Biochemist: The target is a repressor protein from an unclassified Caudoviricetes phage.

Target sequence: MGFKERFTQLRKELGLTQEQLAEKLGMGYTRTAISAWEVGRNEPSNSDTVKIAEFFGVSTDYLLGKTDIRNIEDEFKTIYSKEIEGLTEEEIKEALEFYKVIKNRRKKEK

Starting antibody Fv: VH: QVQLTESGPGLVAPSQSLSITCTVSGFPYTYPAVHWVRQPPGKGLEWLVVIWGARNNEYNSALKSRLSISKDNSKSQVFLKMNSLQTDDTAMYYCARQGDGAYWGQGTTLTVSS VL: DIELTQSPATLSVTPGDSVSLSCRASQSVSSYLHWYQQKSHESPRLLIKYASTLASGIPSRFSGSGSGTDFTLSINSVETEDFGMYFCQQDRGNNYTFGGGTKLEIK

Numbering runs sequentially along each chain. Where does the antibody sit?

Structural biologist: On helices and loops around target Glu13 to Lys24 and Phe55 to Gly57, which mix charges, hydrophobic side chains and exposed backbone. All structures and binding outcomes here are computed, not measured.

Biochemist: What does light-chain R92H do?

Structural biologist: It is predicted to be very harmful. Light-chain Arg92 forms salt bridges with target Glu19 and Glu23, and the mutant has no reliable pose. Histidine, shorter and mostly neutral, probably cannot serve that acidic pair.

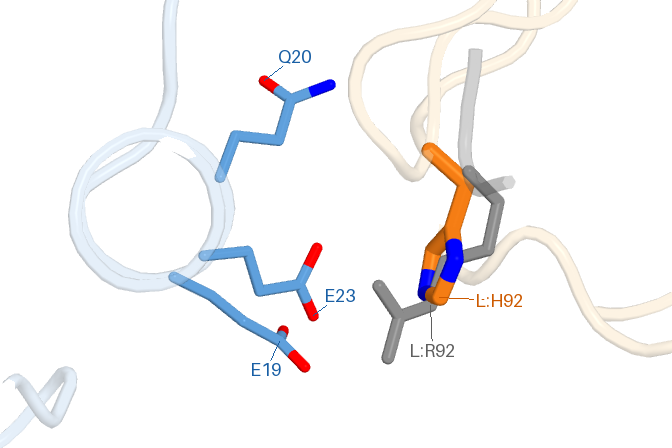
Light-chain R92H overlaid near target Glu19, Gln20 and Glu23, with the old side chain gray, the new orange and target residues blue. Each close-up shows one of several predicted models, with close polar atoms joined by dashes; the text goes by what most predictions agree on, which may be fewer bonds.

Biochemist: And heavy-chain Y29F/G53R?

Structural biologist: That mutant is far less likely to bind, by the model. Originally, heavy-chain Tyr29 rests against target Glu13, and heavy-chain Gly53 makes a backbone-to-backbone hydrogen bond with target Phe55. Arginine may crowd that close approach, but no dependable pose emerges and either swap could be responsible.

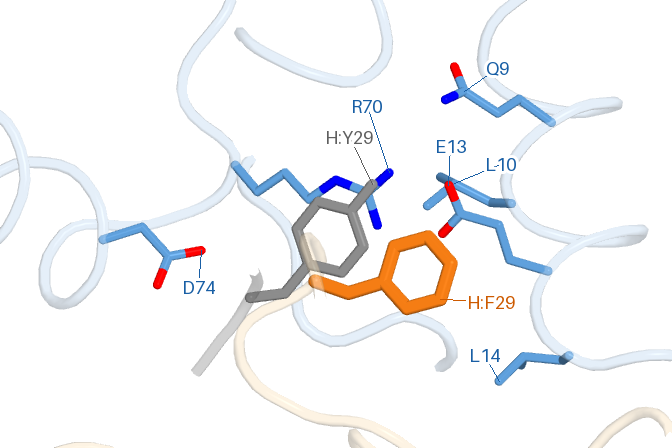
Heavy-chain Y29F overlaid near target Glu13, Leu14 and Asp74.

Biochemist: How about heavy-chain N56F/E58L?

Structural biologist: It is expected to hurt badly. Heavy-chain Asn56 lies against target Phe55, while heavy-chain Glu58 forms a salt bridge with target Lys24. The mutant cannot be placed with confidence. Leucine cannot pair with a charge, a plausible but unisolated cause.

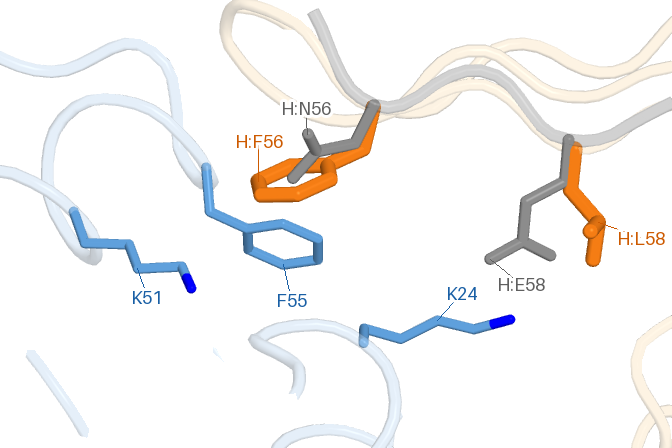
Heavy-chain N56F/E58L overlaid near target Lys24, Lys51 and Phe55.

Biochemist: What comes of heavy-chain T30D/Q98M?

Structural biologist: It is inferior by the score. Both positions only graze the target, before and after, but the pose shifts. The first heavy-chain loop gains contacts with target Lys12 and Glu13, while heavy-chain Trp52 leaves target Leu16 and Phe55, and heavy-chain Asn56 also leaves that phenylalanine. The lost hydrophobic packing seems to outweigh the gains.

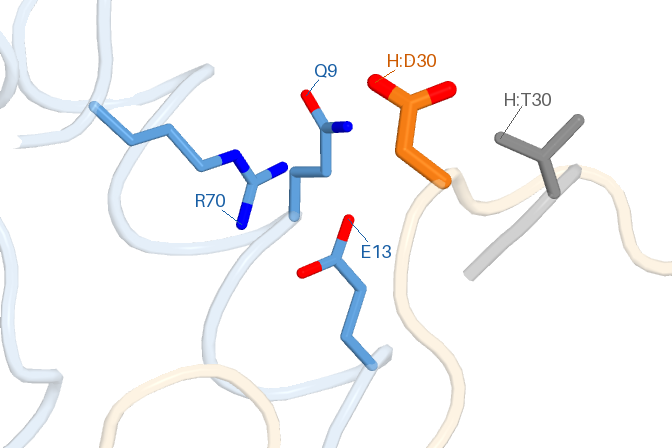
Heavy-chain T30D in the new pose, near target Gln9, Glu13 and Arg70.

Biochemist: Heavy-chain R97N with light-chain Y50W?

Structural biologist: Together they are predicted to be very harmful. Heavy-chain Arg97 only brushes target Glu13, whereas light-chain Tyr50 hydrogen-bonds to the target's Gly15 backbone and leans on its Thr17. Tryptophan is bulkier and lacks the hydroxyl, though without a trustworthy pose the cause stays open.

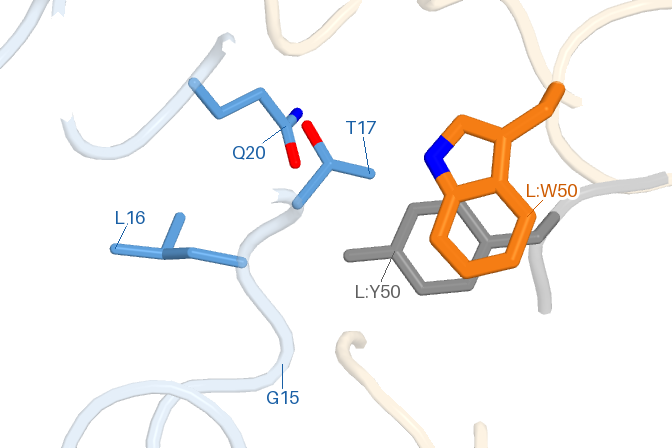
Light-chain Y50W beside target Gly15, Leu16, Thr17 and Gln20.

Biochemist: What about heavy-chain Y29Q/Q98W?

Structural biologist: By the score, it is far inferior. The ring of heavy-chain Tyr29 against target Glu13 is removed, and tryptophan adds bulk where heavy-chain Gln98 skims target Glu13, Leu14 and Leu16. The predicted complex is too uncertain to show which matters.

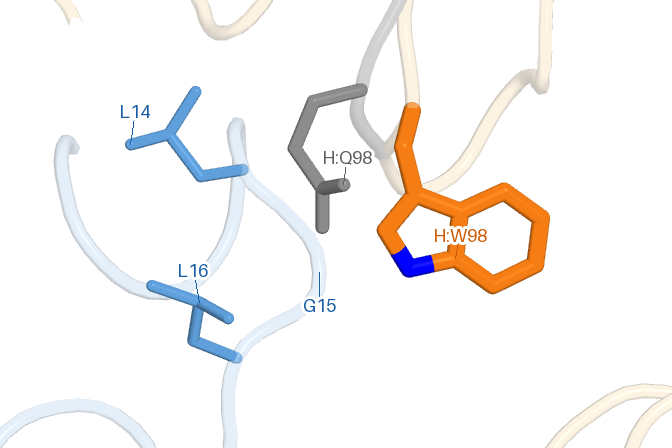
Heavy-chain Q98W overlaid near target Leu14, Gly15 and Leu16.

Biochemist: And heavy-chain N56Y?

Structural biologist: This mutant is more likely to bind, by the model, and becomes the working design. Tyrosine keeps asparagine's packing against target Phe55 and adds a hydrogen bond to the target's Lys24 backbone. A ring with a polar tip appears to suit both neighbors.

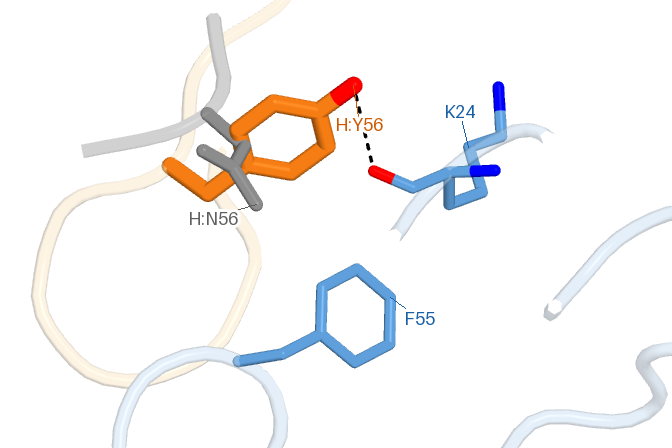
Heavy-chain N56Y beside target Lys24 and Phe55.

Biochemist: What does heavy-chain G53N do to that design?

Structural biologist: It is expected to hurt greatly. Asparagine still hydrogen-bonds to the target's Phe55 backbone, but heavy-chain Trp52 loses its packing on that residue, and heavy-chain Gln98 loses packing and a hydrogen bond at target Leu14. Accommodating asparagine may disturb the surrounding fit.

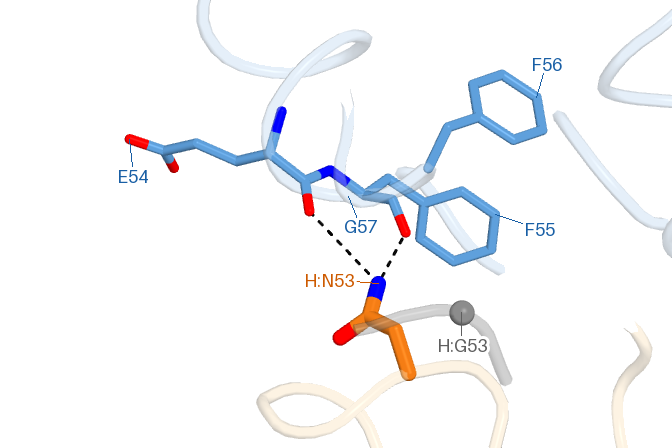
Heavy-chain G53N in the new pose, beside target Glu54 through Gly57.

Biochemist: How does light-chain Y32H fare?

Structural biologist: It is predicted to be harmful. Tyrosine hydrogen-bonds to target Thr17 and Glu19 and lies against target Thr17 and Gln20. Histidine bonds and packs only with that glutamine, perhaps for lack of reach. A new backbone bond between heavy-chain Asp100 and target Glu13 apparently fails to compensate.

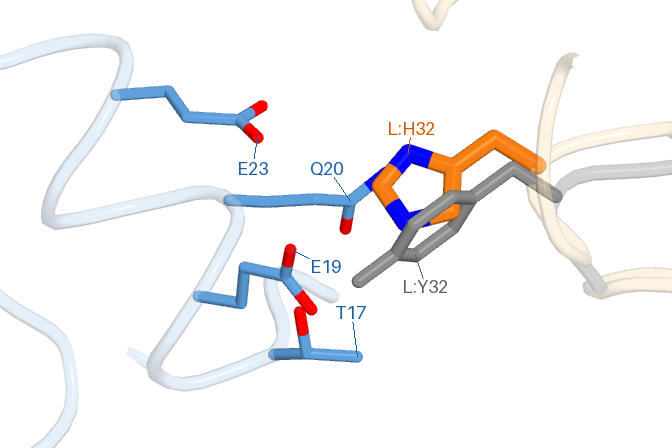
Light-chain Y32H beside target Thr17, Glu19, Gln20 and Glu23.

Biochemist: Heavy-chain E58D with light-chain A55E?

Structural biologist: The pair is superior by the score, and both swaps enter the working design. Heavy-chain Asp58 keeps the salt bridge to target Lys24 without glutamate's packing, while light-chain position 55 makes no lasting contact either way.

Elsewhere, heavy-chain Thr30 and Tyr31 gain packing on target Glu13 and Val58 respectively, and heavy-chain Gln98 bonds to the target's Gly15 backbone. Heavy-chain Trp52 and Gln98 stop packing against target Leu14, and heavy-chain Gly53 loses its backbone bond. These exchanges don't clearly explain the gain, and neither swap can take sole credit.

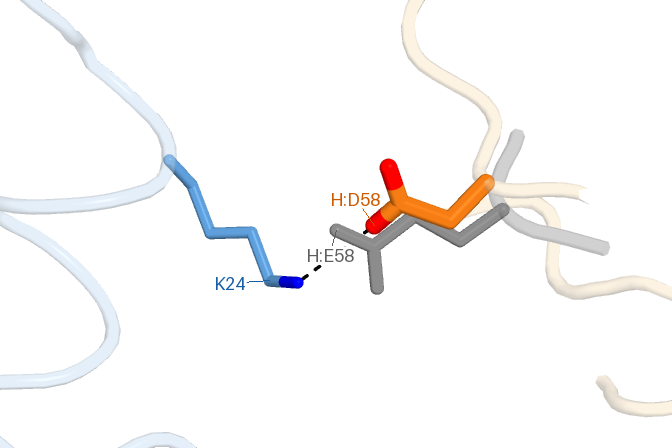
Heavy-chain E58D beside target Lys24.

Biochemist: What about heavy-chain G53N in this background?

Structural biologist: It is less likely to bind, by the model. Glycine now only grazes target Phe55 and Phe56, whereas asparagine hydrogen-bonds to the backbone of target Glu54 and Phe55. The contacts don't account for the decline.

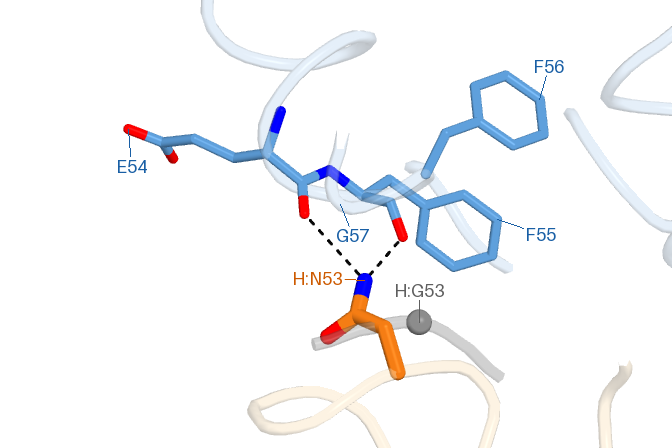
Heavy-chain G53N beside target Glu54, Phe55, Phe56 and Gly57.

Biochemist: And heavy-chain Q98L?

Structural biologist: It is predicted to be harmless but no improvement, so glutamine stays. Leucine gives up hydrogen bonds to the backbone of target Leu14 and Gly15 and finds no steady partner. In possible compensation, heavy-chain Ala33 settles against target Leu14 and heavy-chain Arg97 bonds to the target's Glu13 backbone.

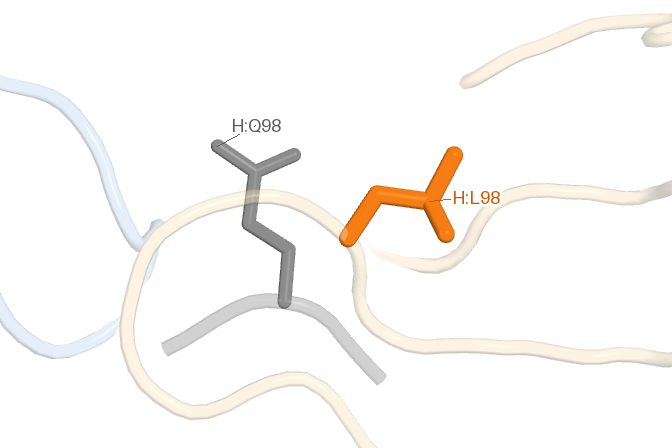
Heavy-chain Q98L in the new pose, with no target residue close enough to draw.

Biochemist: What happens with heavy-chain G53E/D58E?

Structural biologist: It is far inferior by the score, with no credible pose. Heavy-chain Asp58 pairs with target Lys24, as glutamate does in earlier designs. Suspicion therefore falls, without proof, on putting a long, charged side chain where glycine skirts target Phe55 and Phe56.

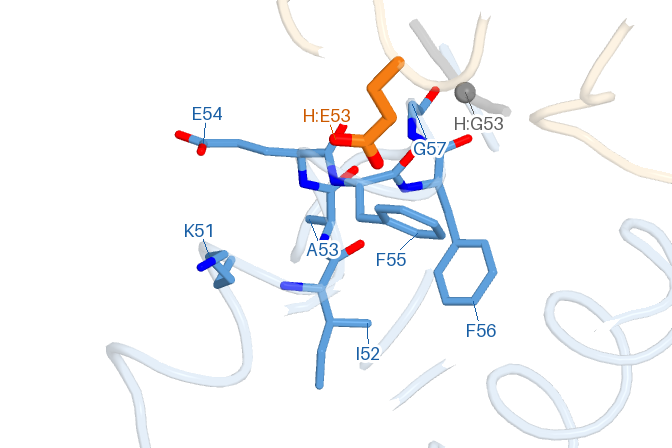
Heavy-chain G53E overlaid near target Lys51 through Gly57.

Biochemist: Heavy-chain P28H with light-chain Y32A?

Structural biologist: That combination is expected to hurt severely. Heavy-chain position 28 has no stable contact either way. Light-chain Ala32 merely brushes target Gln20, giving up tyrosine's network across target Thr17, Glu19 and Gln20, the likelier cause. Light-chain Tyr50 gains a bond to that glutamine, but heavy-chain Thr30 and Ser74 lose their packing on target Glu13 and Thr78 respectively.

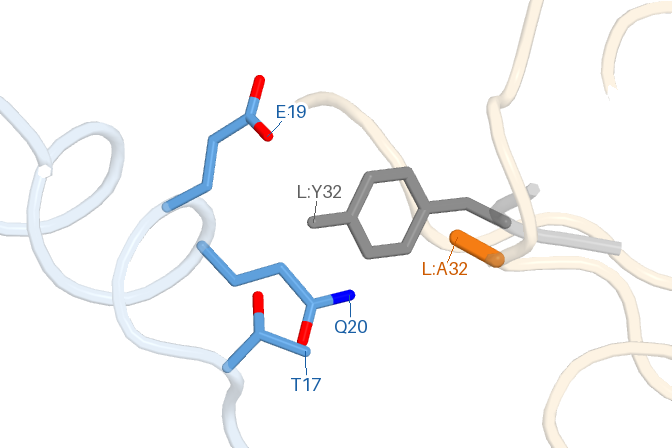
Light-chain Y32A beside target Thr17, Glu19 and Gln20.

Biochemist: How about heavy-chain Y29D/Y56R?

Structural biologist: By the model, it is much less likely to bind. Heavy-chain Tyr29 now rests on target Asp74, whereas aspartate sits against target Glu13, probably causing repulsion. Heavy-chain Tyr56 covers target Glu54 and Phe55; arginine keeps the latter and bonds to the target's Lys24 backbone. Heavy-chain Gly53 regains its backbone bond, but heavy-chain Thr30 and Gln98 lose contacts with target Glu13 and Gly15 respectively. Either swap may contribute.

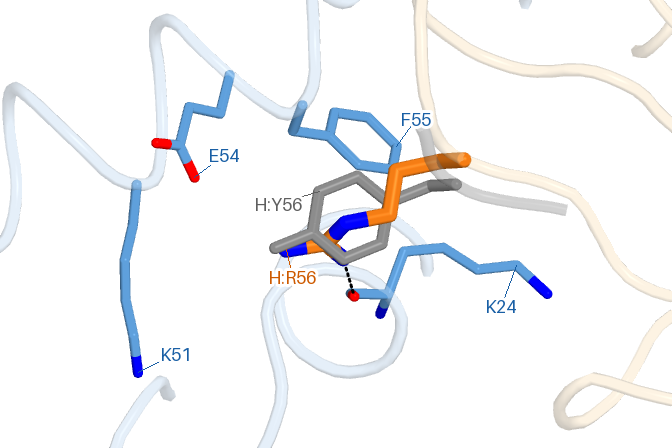
Heavy-chain Y56R beside target Lys24, Lys51, Glu54 and Phe55.

Biochemist: What does heavy-chain Y31E do?

Structural biologist: The swap is predicted to be very harmful. Tyrosine lies against target Val58 and hydrogen-bonds to target Asp74, while the mutant has no convincing placement. Glutamate likely sacrifices packing and brings negative charge toward that aspartate.

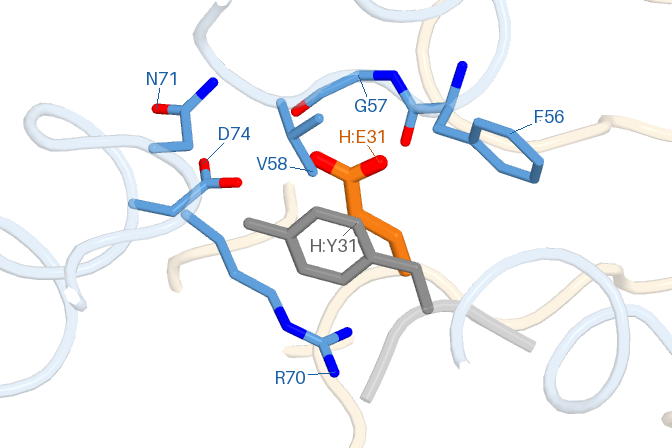
Heavy-chain Y31E overlaid near target Val58, Arg70 and Asp74.

Biochemist: And heavy-chain G53S?

Structural biologist: It is expected to help, and joins the working design. Where glycine hardly makes contact, serine hydrogen-bonds to the target's Phe55 backbone and nestles against its Phe56. The backbone of heavy-chain Tyr31 also gains a bond to target Glu13, and heavy-chain Ala33 meets target Leu14. Since asparagine also bonds here yet fares worse, serine's small size may be the advantage.

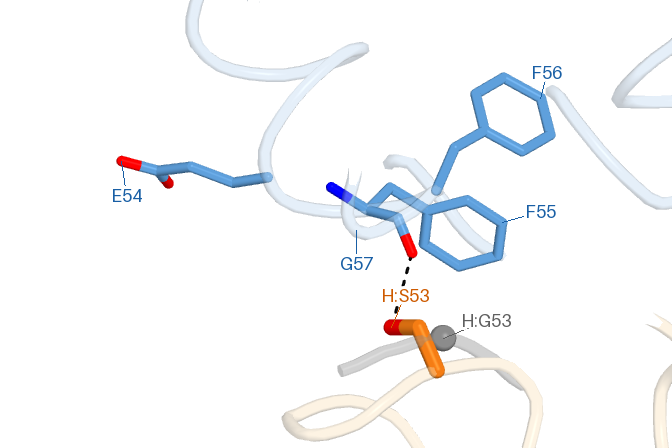
Heavy-chain G53S beside target Glu54, Phe55, Phe56 and Gly57.

Biochemist: Which design is best overall?

Structural biologist: The one carrying heavy-chain G53S/N56Y/E58D and light-chain A55E. It is far superior to the start by the score, with a confidently predicted interface.

Final sequence: VH: QVQLTESGPGLVAPSQSLSITCTVSGFPYTYPAVHWVRQPPGKGLEWLVVIWSARYNDYNSALKSRLSISKDNSKSQVFLKMNSLQTDDTAMYYCARQGDGAYWGQGTTLTVSS VL: DIELTQSPATLSVTPGDSVSLSCRASQSVSSYLHWYQQKSHESPRLLIKYASTLESGIPSRFSGSGSGTDFTLSINSVETEDFGMYFCQQDRGNNYTFGGGTKLEIK

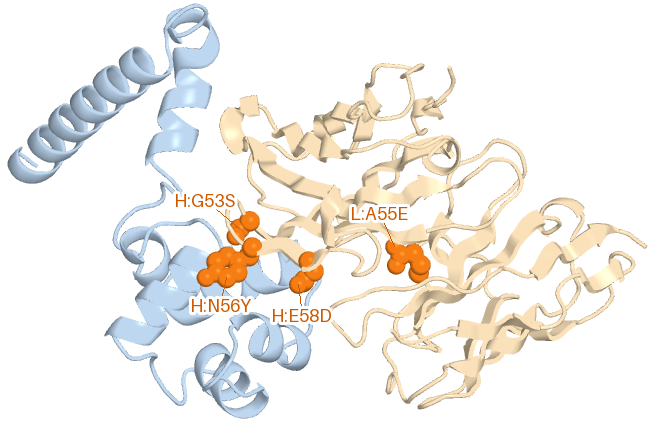
The final complex, with the target pale blue, the binder pale orange and side chains that differ from the start as orange spheres.

Biochemist: So what does this target want from a binder?

Structural biologist: The predictions favor complementary charges: light-chain Arg92 facing target Glu19 and Glu23, and an acid at heavy-chain position 58 facing target Lys24. They also favor aromatic packing, with heavy-chain Trp52 and Tyr56 around target Phe55, and tyrosines that both pack and hydrogen-bond: light-chain Tyr32 at target Thr17, Glu19 and Gln20, and heavy-chain Tyr31 at target Val58, Arg70 and Asp74. Heavy-chain position 53 does best with small, polar serine, while heavy-chain position 98 accepts glutamine or leucine.

They disfavor shortening light-chain Tyr32 or Arg92, putting asparagine or probably anything larger at heavy-chain position 53, and placing acids in the first heavy-chain loop, most clearly at position 31, where target Glu13 and Asp74 lie close.